A histidine, perched in a loop just past the end of a strand, drew side chains from both halves of an antibody. It belonged to our target, a bacterial cell wall hydrolase SleB domain-containing protein.

Here is the target sequence: MTINYKSAPDIAARTAWGEARGEGAPGMQAVLNVVANRAAQPCWWGRSILSVCLKAEQFSCWNENDPNREKLLAVTEADPEFVTASSLAESLVAGTLADITGGADHYYSAFIAAPGWTIGRKPTAHIGHQLFYRLGPYGRALEASA

And here is the starting antibody Fv: VH: QVQLQESGPGLVKPSETLSLTCTVSGFSVDNHYWHWVRQAPGKGLEWLGVIMLGGKTKYNTPFTSRLTISVDTSKNQFSLKLSSVTAADTAVYYCARDMGSGFDHWGQGTLVTVSS VL: EIVLTQSPDFQSVTPKEKVTITCRASQSVDDFLHWYQQKPDQSPKLLIKHASTLQSGIPSRFSGSGSGTDFTLTINSLEAEDAATYYCQQFYKGPMTFGQGTKLEIK

Computed backbone of the complex, before any changes:
Amino acid sequence: MTINYKSAPDIAARTAWGEARGEGAPGMQAVLNVVANRAAQPCWWGRSILSVCLKAEQFSCWNENDPNREKLLAVTEADPEFVTASSLAESLVAGTLADITGGADHYYSAFIAAPGWTIGRKPTAHIGHQLFYRLGPYGRALEASA
Amino acid sequence: QVQLQESGPGLVKPSETLSLTCTVSGFSVDNHYWHWVRQAPGKGLEWLGVIMLGGKTKYNTPFTSRLTISVDTSKNQFSLKLSSVTAADTAVYYCARDMGSGFDHWGQGTLVTVSS
Amino acid sequence: EIVLTQSPDFQSVTPKEKVTITCRASQSVDDFLHWYQQKPDQSPKLLIKHASTLQSGIPSRFSGSGSGTDFTLTINSLEAEDAATYYCQQFYKGPMTFGQGTKLEIK
Repeated sequence: MTINYKSAPDIAARTAWGEARGEGAPGMQAVLNVVANRAAQPCWWGRSILSVCLKAEQFSCWNENDPNREKLLAVTEADPEFVTASSLAESLVAGTLADITGGADHYYSAFIAAPGWTIGRKPTAHIGHQLFYRLGPYGRALEASA
Repeated sequence: QVQLQESGPGLVKPSETLSLTCTVSGFSVDNHYWHWVRQAPGKGLEWLGVIMLGGKTKYNTPFTSRLTISVDTSKNQFSLKLSSVTAADTAVYYCARDMGSGFDHWGQGTLVTVSS
Repeated sequence: EIVLTQSPDFQSVTPKEKVTITCRASQSVDDFLHWYQQKPDQSPKLLIKHASTLQSGIPSRFSGSGSGTDFTLTINSLEAEDAATYYCQQFYKGPMTFGQGTKLEIK
């Protein structure tokens, strides 16, 4: 099965579904908010919705060895969460998706230990099991020398 | 409509492995988060662990060496194995669905007694 | 680990009274605290999510309030079927934890 890597709505929908289908609509919306916020401030993470979603090692569902990858490539509108993800992705591409993350460009799961880049910072949102942060393009670099 | 049903042996001998299955109907087990929670007789609720997207798991600290949660997508089931059981593991075991905003669906619960 | 302490452990109550149950967290959980009701010999049922949002199908006599460390579940006009054990739960950080429970009985 061949993915159309030129379809921003499809790639964004698959990214949201792969990353956050367990969180339901608000979680998938929040992931797409991060995609939009990154695309709006181009830097190392990409310059467009497509390039942000497909940036190596940023959304692990796309990694060759990730257990979600084969599911991601095969999922169709028979999956109700993918229907939701597709609707949210259309809104993202249209520029009408509301930002519920407070401008976040990073997030991590509350089930894991907090990454070093969270030190000294407060999340801008906590949606489902994920904590969201607005770091900016250089926020990780400011933490790397400590 | 989402429904969850626990199944497995109600009696397990000490030092053996407790094994339970939760059968999910009305929704794909490959979506959302799936938890195990237990309740010893007359006691409160104790979270055991969760299986997440891609088969990743997280276990409550006392259980990290004994607990395994797994998923079988072909049967739409997820399972719990708890090794080296003692009488302290006697409890009602519940499976539950989590959509990021609390455990909105629970199984009926199954009592497992650990006794020689 | 985040410890949730409920008060009281037990309360004997009269129908139509207002009942208040508290839950105190050992550290801030913002509003990621949920309340469950468990009737005898039944599974828990989600009542209140995110401190104050009523779950679909739950009677409006139930309400929740609080944020940070101090939370309250209120039953405004108690009915006989509300006799149950009530648990708070935090969803802020793993491991997920429950309060010890508050048992309500009808006088």

Every structure and every effect on binding that I describe was computed, and none was measured. Antibody residues carry HC or LC, for heavy or light chain, and all others are the target's. Numbering is sequential along each chain, with no antibody scheme.

At the start, that histidine, His129, lay among HC Tyr33, HC Asp98, LC Phe91 and LC Met96. HC Asp30 and HC Asn31 engaged Arg21, while CDR-H2 rested against Phe111. This design was our first running best.

Carrying HC p.Gly100Tyr and LC p.Phe91Leu, the binder was predicted to bind the target less readily. The CDR-H3 glycine had skimmed Gly22, Glu23, Gly128 and His129, and the CDR-L3 phenylalanine had leaned on His129. No reliable pose emerged, so crowding and the loss of an aromatic contact both remained guesses.

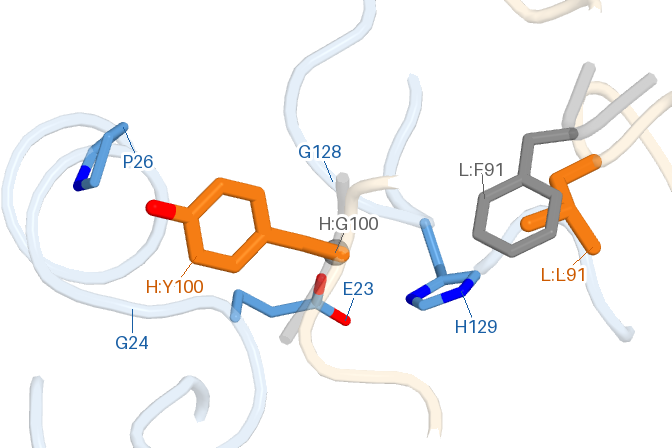
HC p.Gly100Tyr and LC p.Phe91Leu near Glu23 and His129, with old side chains gray, new ones orange and target residues blue. In every panel, a dashed line is a polar contact in that particular model; the description keeps to bonds found in a majority of the models.

Binding under HC p.His32Asp and HC p.Asp98Asn was predicted to be severely impaired. HC His32 had hydrogen-bonded to the Gly22 backbone, and HC Asp98 to His129. The variant could not be placed with confidence. Perhaps the new acid repelled nearby Glu81, or the neutral amide suited His129 less well.

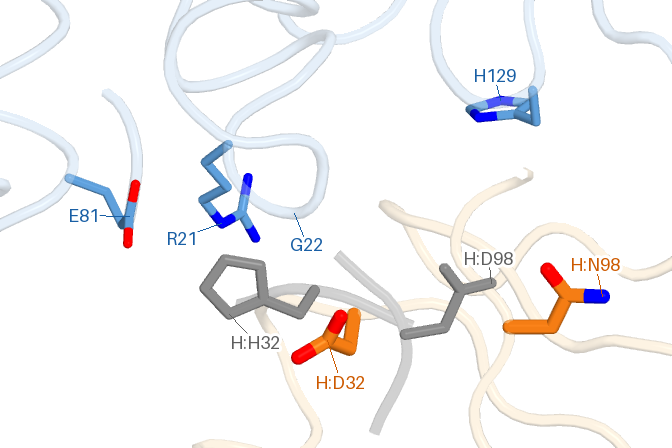
HC p.His32Asp and HC p.Asp98Asn, with Gly22, Glu81 and His129.

Next, HC p.Met99Tyr: predicted binding improved greatly over the running best. In CDR-H3, methionine had only grazed Gly22 and Glu23, whereas tyrosine lay against Gly22, Gly24 and Glu81. Glycines leave their backbone exposed, which probably offered a good seat for a flat ring. HC Asn31 also gained a hydrogen bond to Glu81, while HC His32 lost its bond to Gly22. The mutation was carried forward.

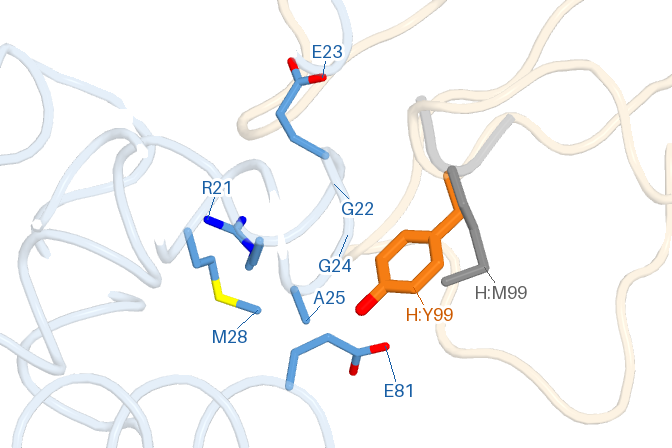
HC p.Met99Tyr beside Gly22, Gly24 and Glu81.

With HC p.Gly100His applied, modelled binding was reduced. The glycine had by now formed a backbone hydrogen bond with Gly22. Histidine bonded to the Glu23 backbone instead and reached Pro26 and Ile127, but HC Asn31 and HC His32 both lost hydrogen bonds to Glu81. Making room for the ring may have cost more than the new contacts returned.

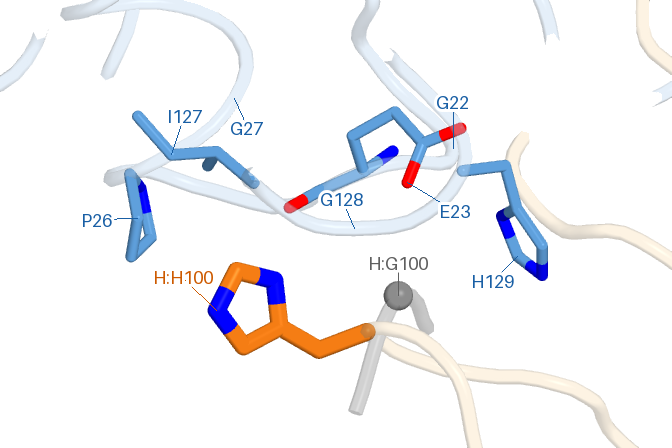
HC p.Gly100His among Gly22, Glu23, Pro26 and Ile127.

Given HC p.Leu53Ile and LC p.Phe32Tyr, the binder was expected to bind more readily. In CDR-L1, the ring stayed on His126, and the tyrosine added hydrogen bonds to the backbone of His126, Ile127 and Gly128. In CDR-H2, isoleucine kept leucine's contact with Arg21 but gave up Ala20 and Gly22. The new hydroxyl was a tempting explanation, although neither mutation was tried alone. Both joined the running best.

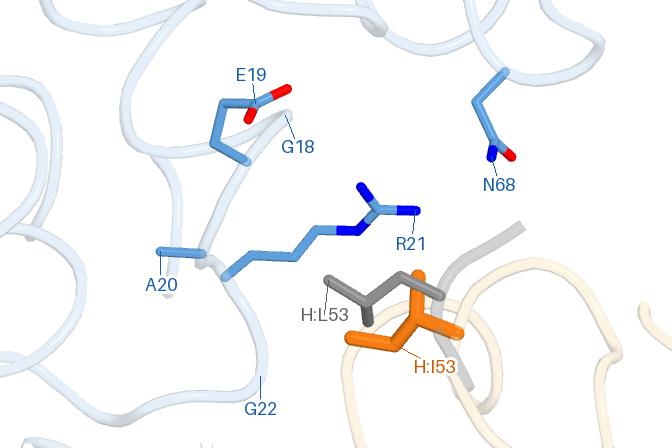
HC p.Leu53Ile next to Ala20, Arg21 and Gly22.

Predicted binding under HC p.Met52Leu was essentially preserved. Both side chains at this CDR-H2 position rested on Phe111, suggesting that either hydrophobic shape could cover that ring. The running best kept its methionine.

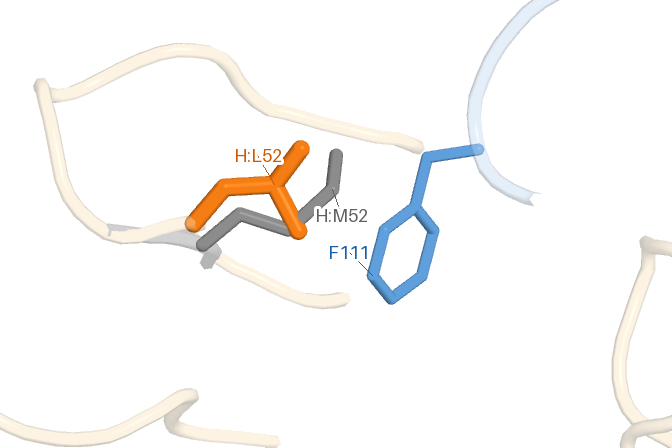
HC p.Met52Leu facing Phe111.

Then HC p.Gly100Ser with LC p.Tyr32Thr: computed binding deteriorated sharply versus the running best. Serine retained the backbone bond to Gly22 and added one to Glu23, though HC Tyr99 lost its bond to Gly24. Threonine scarcely reached His126, and the light chain's bonds to that stretch of backbone vanished. Its short reach was a plausible cause, but the serine may have contributed.

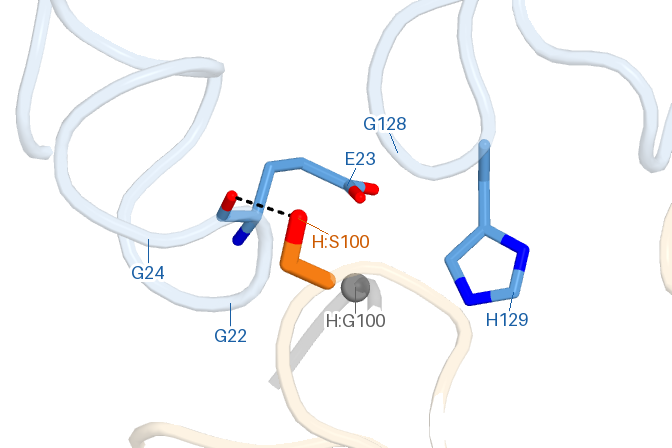
HC p.Gly100Ser with Gly22, Glu23 and Gly24.

With HC p.Tyr99Gln in place, binding was predicted to weaken. Tyrosine had covered Gly22 through Gly24 as well as Glu81, and glutamine merely brushed them. The CDR-H3 backbone bonds to Gly22 and Gly24 went too. A flexible amide apparently could not replace a broad ring.

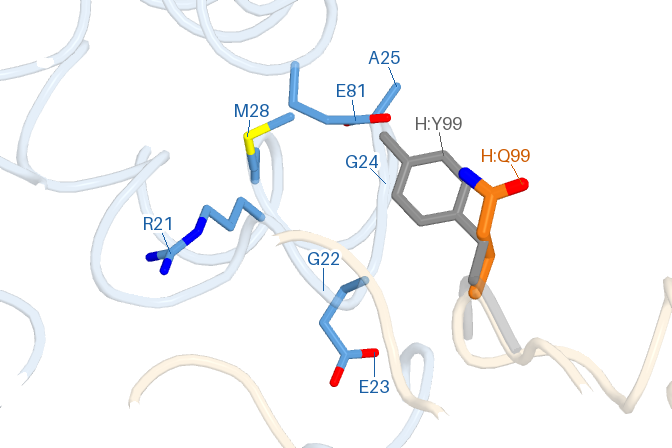
HC p.Tyr99Gln near Gly22, Glu23, Gly24 and Glu81.

Bearing HC p.His32Tyr, the binder was computed to bind more readily. This CDR-H1 histidine had been hydrogen-bonded to Glu81. Tyrosine kept such a bond and also pressed against the glutamate, so the larger ring probably fitted more snugly, even though HC Tyr99 lost contact with Glu23. This became the running best.

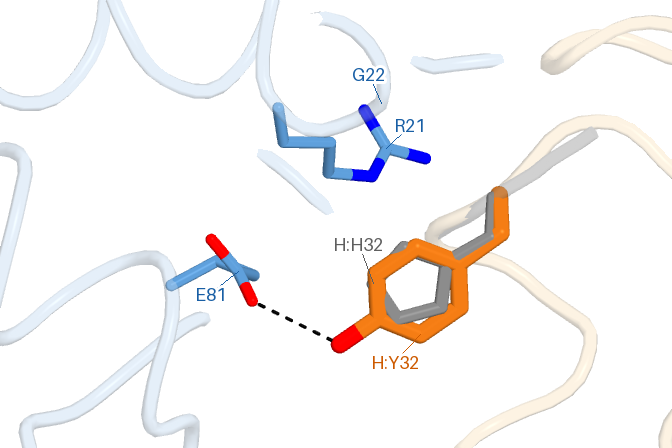
HC p.His32Tyr alongside Arg21, Gly22 and Glu81.

Modelled binding under HC p.Tyr33Lys was impaired. From CDR-H1, the tyrosine had spanned Gly22, Glu23, Phe111 and His129, with a hydrogen bond to Glu23. Lysine formed a salt bridge to Glu23 and still met Phe111 and His129, but it left Gly22, which also lost its bond to HC Gly100. Pairing charges seemed a poor trade for the ring's shape.

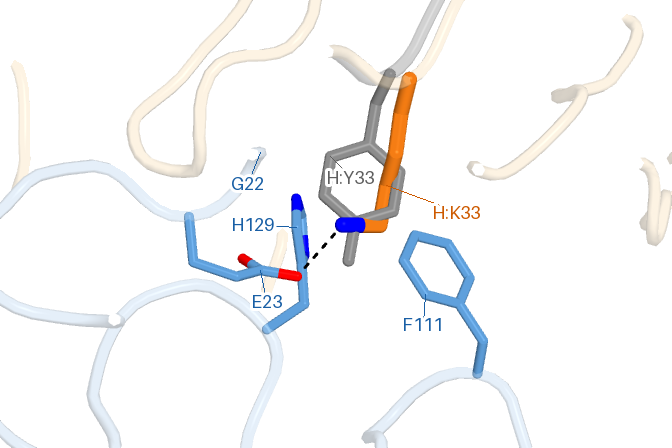
HC p.Tyr33Lys amid Gly22, Glu23, Phe111 and His129.

On to HC p.Gly100Thr with LC p.Phe91His: predicted binding fell below that of the running best. Threonine kept the Gly22 backbone bond and touched Glu23, while histidine replaced phenylalanine's packing against His129 with a hydrogen bond. These contacts did not clearly explain the decline, though burying polar groups can be costly.

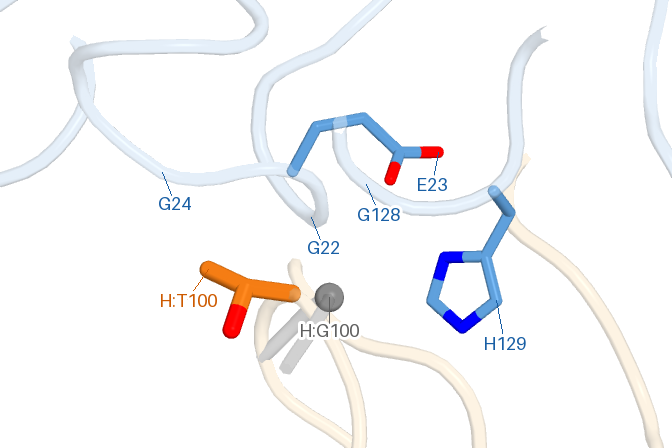
HC p.Gly100Thr near Gly22, Glu23 and His129.

With HC p.Tyr33Arg applied, expected binding was greatly reduced, and there was no trustworthy pose to inspect. Like lysine, arginine offered Glu23 a positive charge but removed the ring that bridged Gly22, Phe111 and His129. I would again infer that shape mattered more than charge.

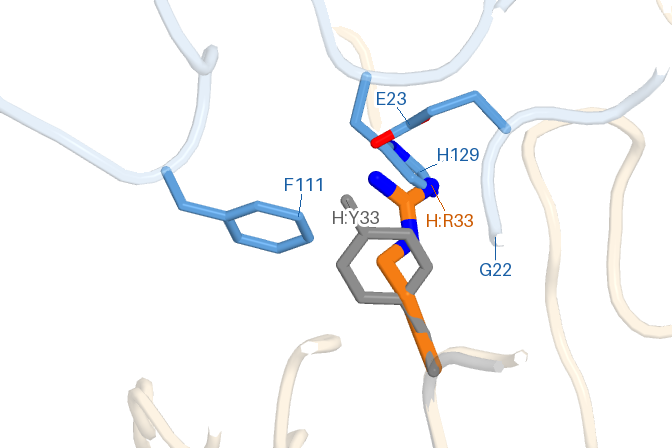
HC p.Tyr33Arg laid onto the earlier design's pose, with Glu23, Phe111 and His129.

Carrying HC p.Tyr99Asn, the binder was predicted to engage the target less readily. Asparagine made a backbone bond with Gly24, but lacked tyrosine's hydrogen bond to Glu81 and its close fit against Gly22, Gly24 and Glu81. As with methionine and glutamine, the missing ingredient appeared to be aromatic surface.

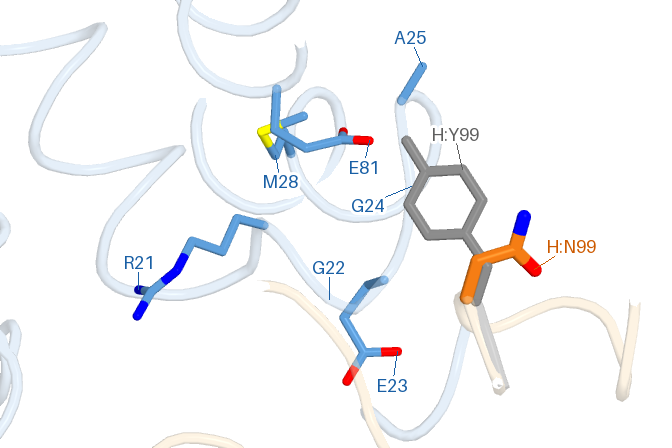
HC p.Tyr99Asn beside Gly22, Gly24 and Glu81.

Computed binding under HC p.Asn31Arg was badly impaired. In CDR-H1, the asparagine had hydrogen-bonded to Arg21 and Asp79, and through its backbone to Gly22. The variant's pose was too uncertain to read, but a long cation beside Arg21 could well have disrupted that compact network.

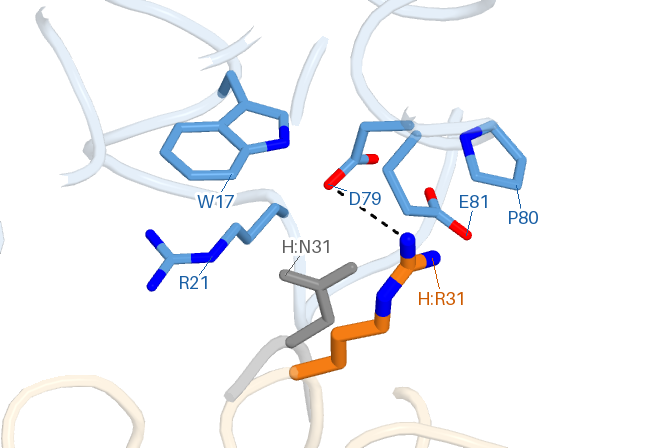
HC p.Asn31Arg with Arg21, Asp79 and Glu81.

Now LC p.Tyr92Asp: predicted binding held about steady versus the running best. The CDR-L3 tyrosine had leaned on His126, and aspartate hydrogen-bonded to it instead, so one interaction may have paid for the other. The tyrosine stayed.

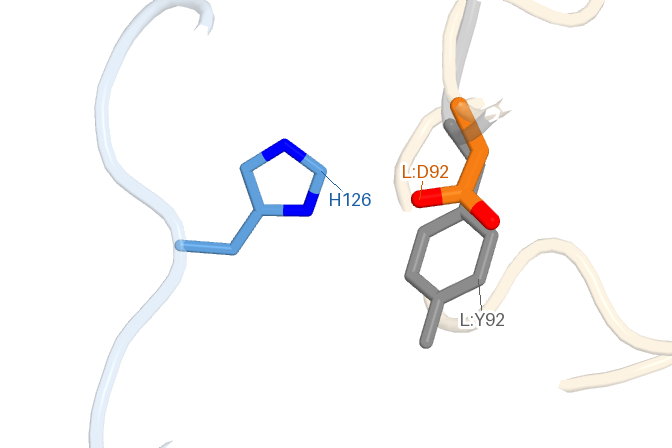
LC p.Tyr92Asp facing His126.

With HC p.Gly54Tyr and LC p.Phe91Gln applied, modelled binding was reduced. The CDR-H2 glycine had hardly met Pro67 and Asn68, whereas tyrosine bonded to the backbone of Gly18 and Glu19 and touched Cys61 and Asn68. Glutamine stayed against His129 and bonded to the Gly128 backbone, which lost its bond to LC Tyr32. The added contacts did not account for the result, and neither mutation could be blamed alone.

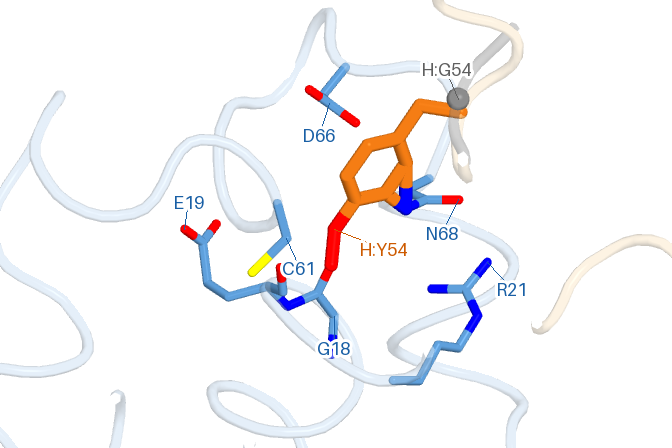
HC p.Gly54Tyr among Gly18, Glu19, Cys61 and Asn68.

The best design overall therefore combined HC p.His32Tyr, HC p.Leu53Ile, HC p.Met99Tyr and LC p.Phe32Tyr. It was predicted to bind far better than the start, with a confidently modelled interface.

Here is its sequence: VH: QVQLQESGPGLVKPSETLSLTCTVSGFSVDNYYWHWVRQAPGKGLEWLGVIMIGGKTKYNTPFTSRLTISVDTSKNQFSLKLSSVTAADTAVYYCARDYGSGFDHWGQGTLVTVSS VL: EIVLTQSPDFQSVTPKEKVTITCRASQSVDDYLHWYQQKPDQSPKLLIKHASTLQSGIPSRFSGSGSGTDFTLTINSLEAEDAATYYCQQFYKGPMTFGQGTKLEIK

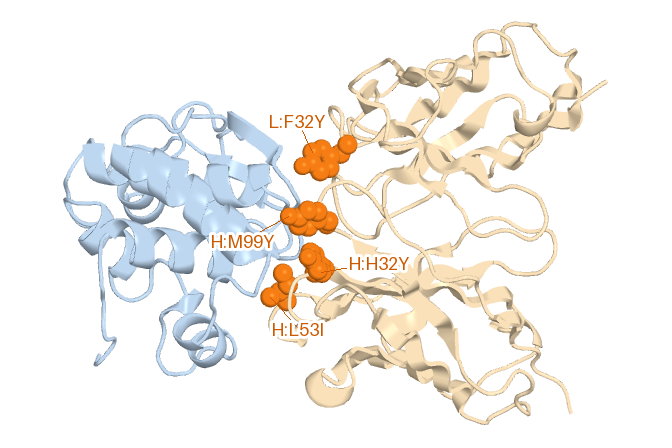
The whole final complex, with the target pale blue, the binder pale orange and side chains that differ from the start as orange spheres.

So what did this target want? The predictions favored tyrosines that combined packing with hydrogen bonding: HC Tyr99 over Gly22, Gly24 and Glu81, HC Tyr32 against Glu81, and HC Tyr33 between Glu23, Phe111 and His129. They also favored the compact amide of HC Asn31 between Arg21 and Asp79, and a bare glycine at HC 100. Paired mutations gave less direct support to LC Tyr32 along the backbone from His126 to Gly128, to HC Ile53 on Arg21, and to acidic HC Asp98 and aromatic LC Phe91 around His129. There was some freedom at HC 52, which accepted leucine, and at LC 92, which accepted aspartate.

What the predictions advised against were long positive side chains at HC 31 or HC 33, amides at HC 99, and added bulk at HC 100, even when the change brought a new salt bridge or hydrogen bond.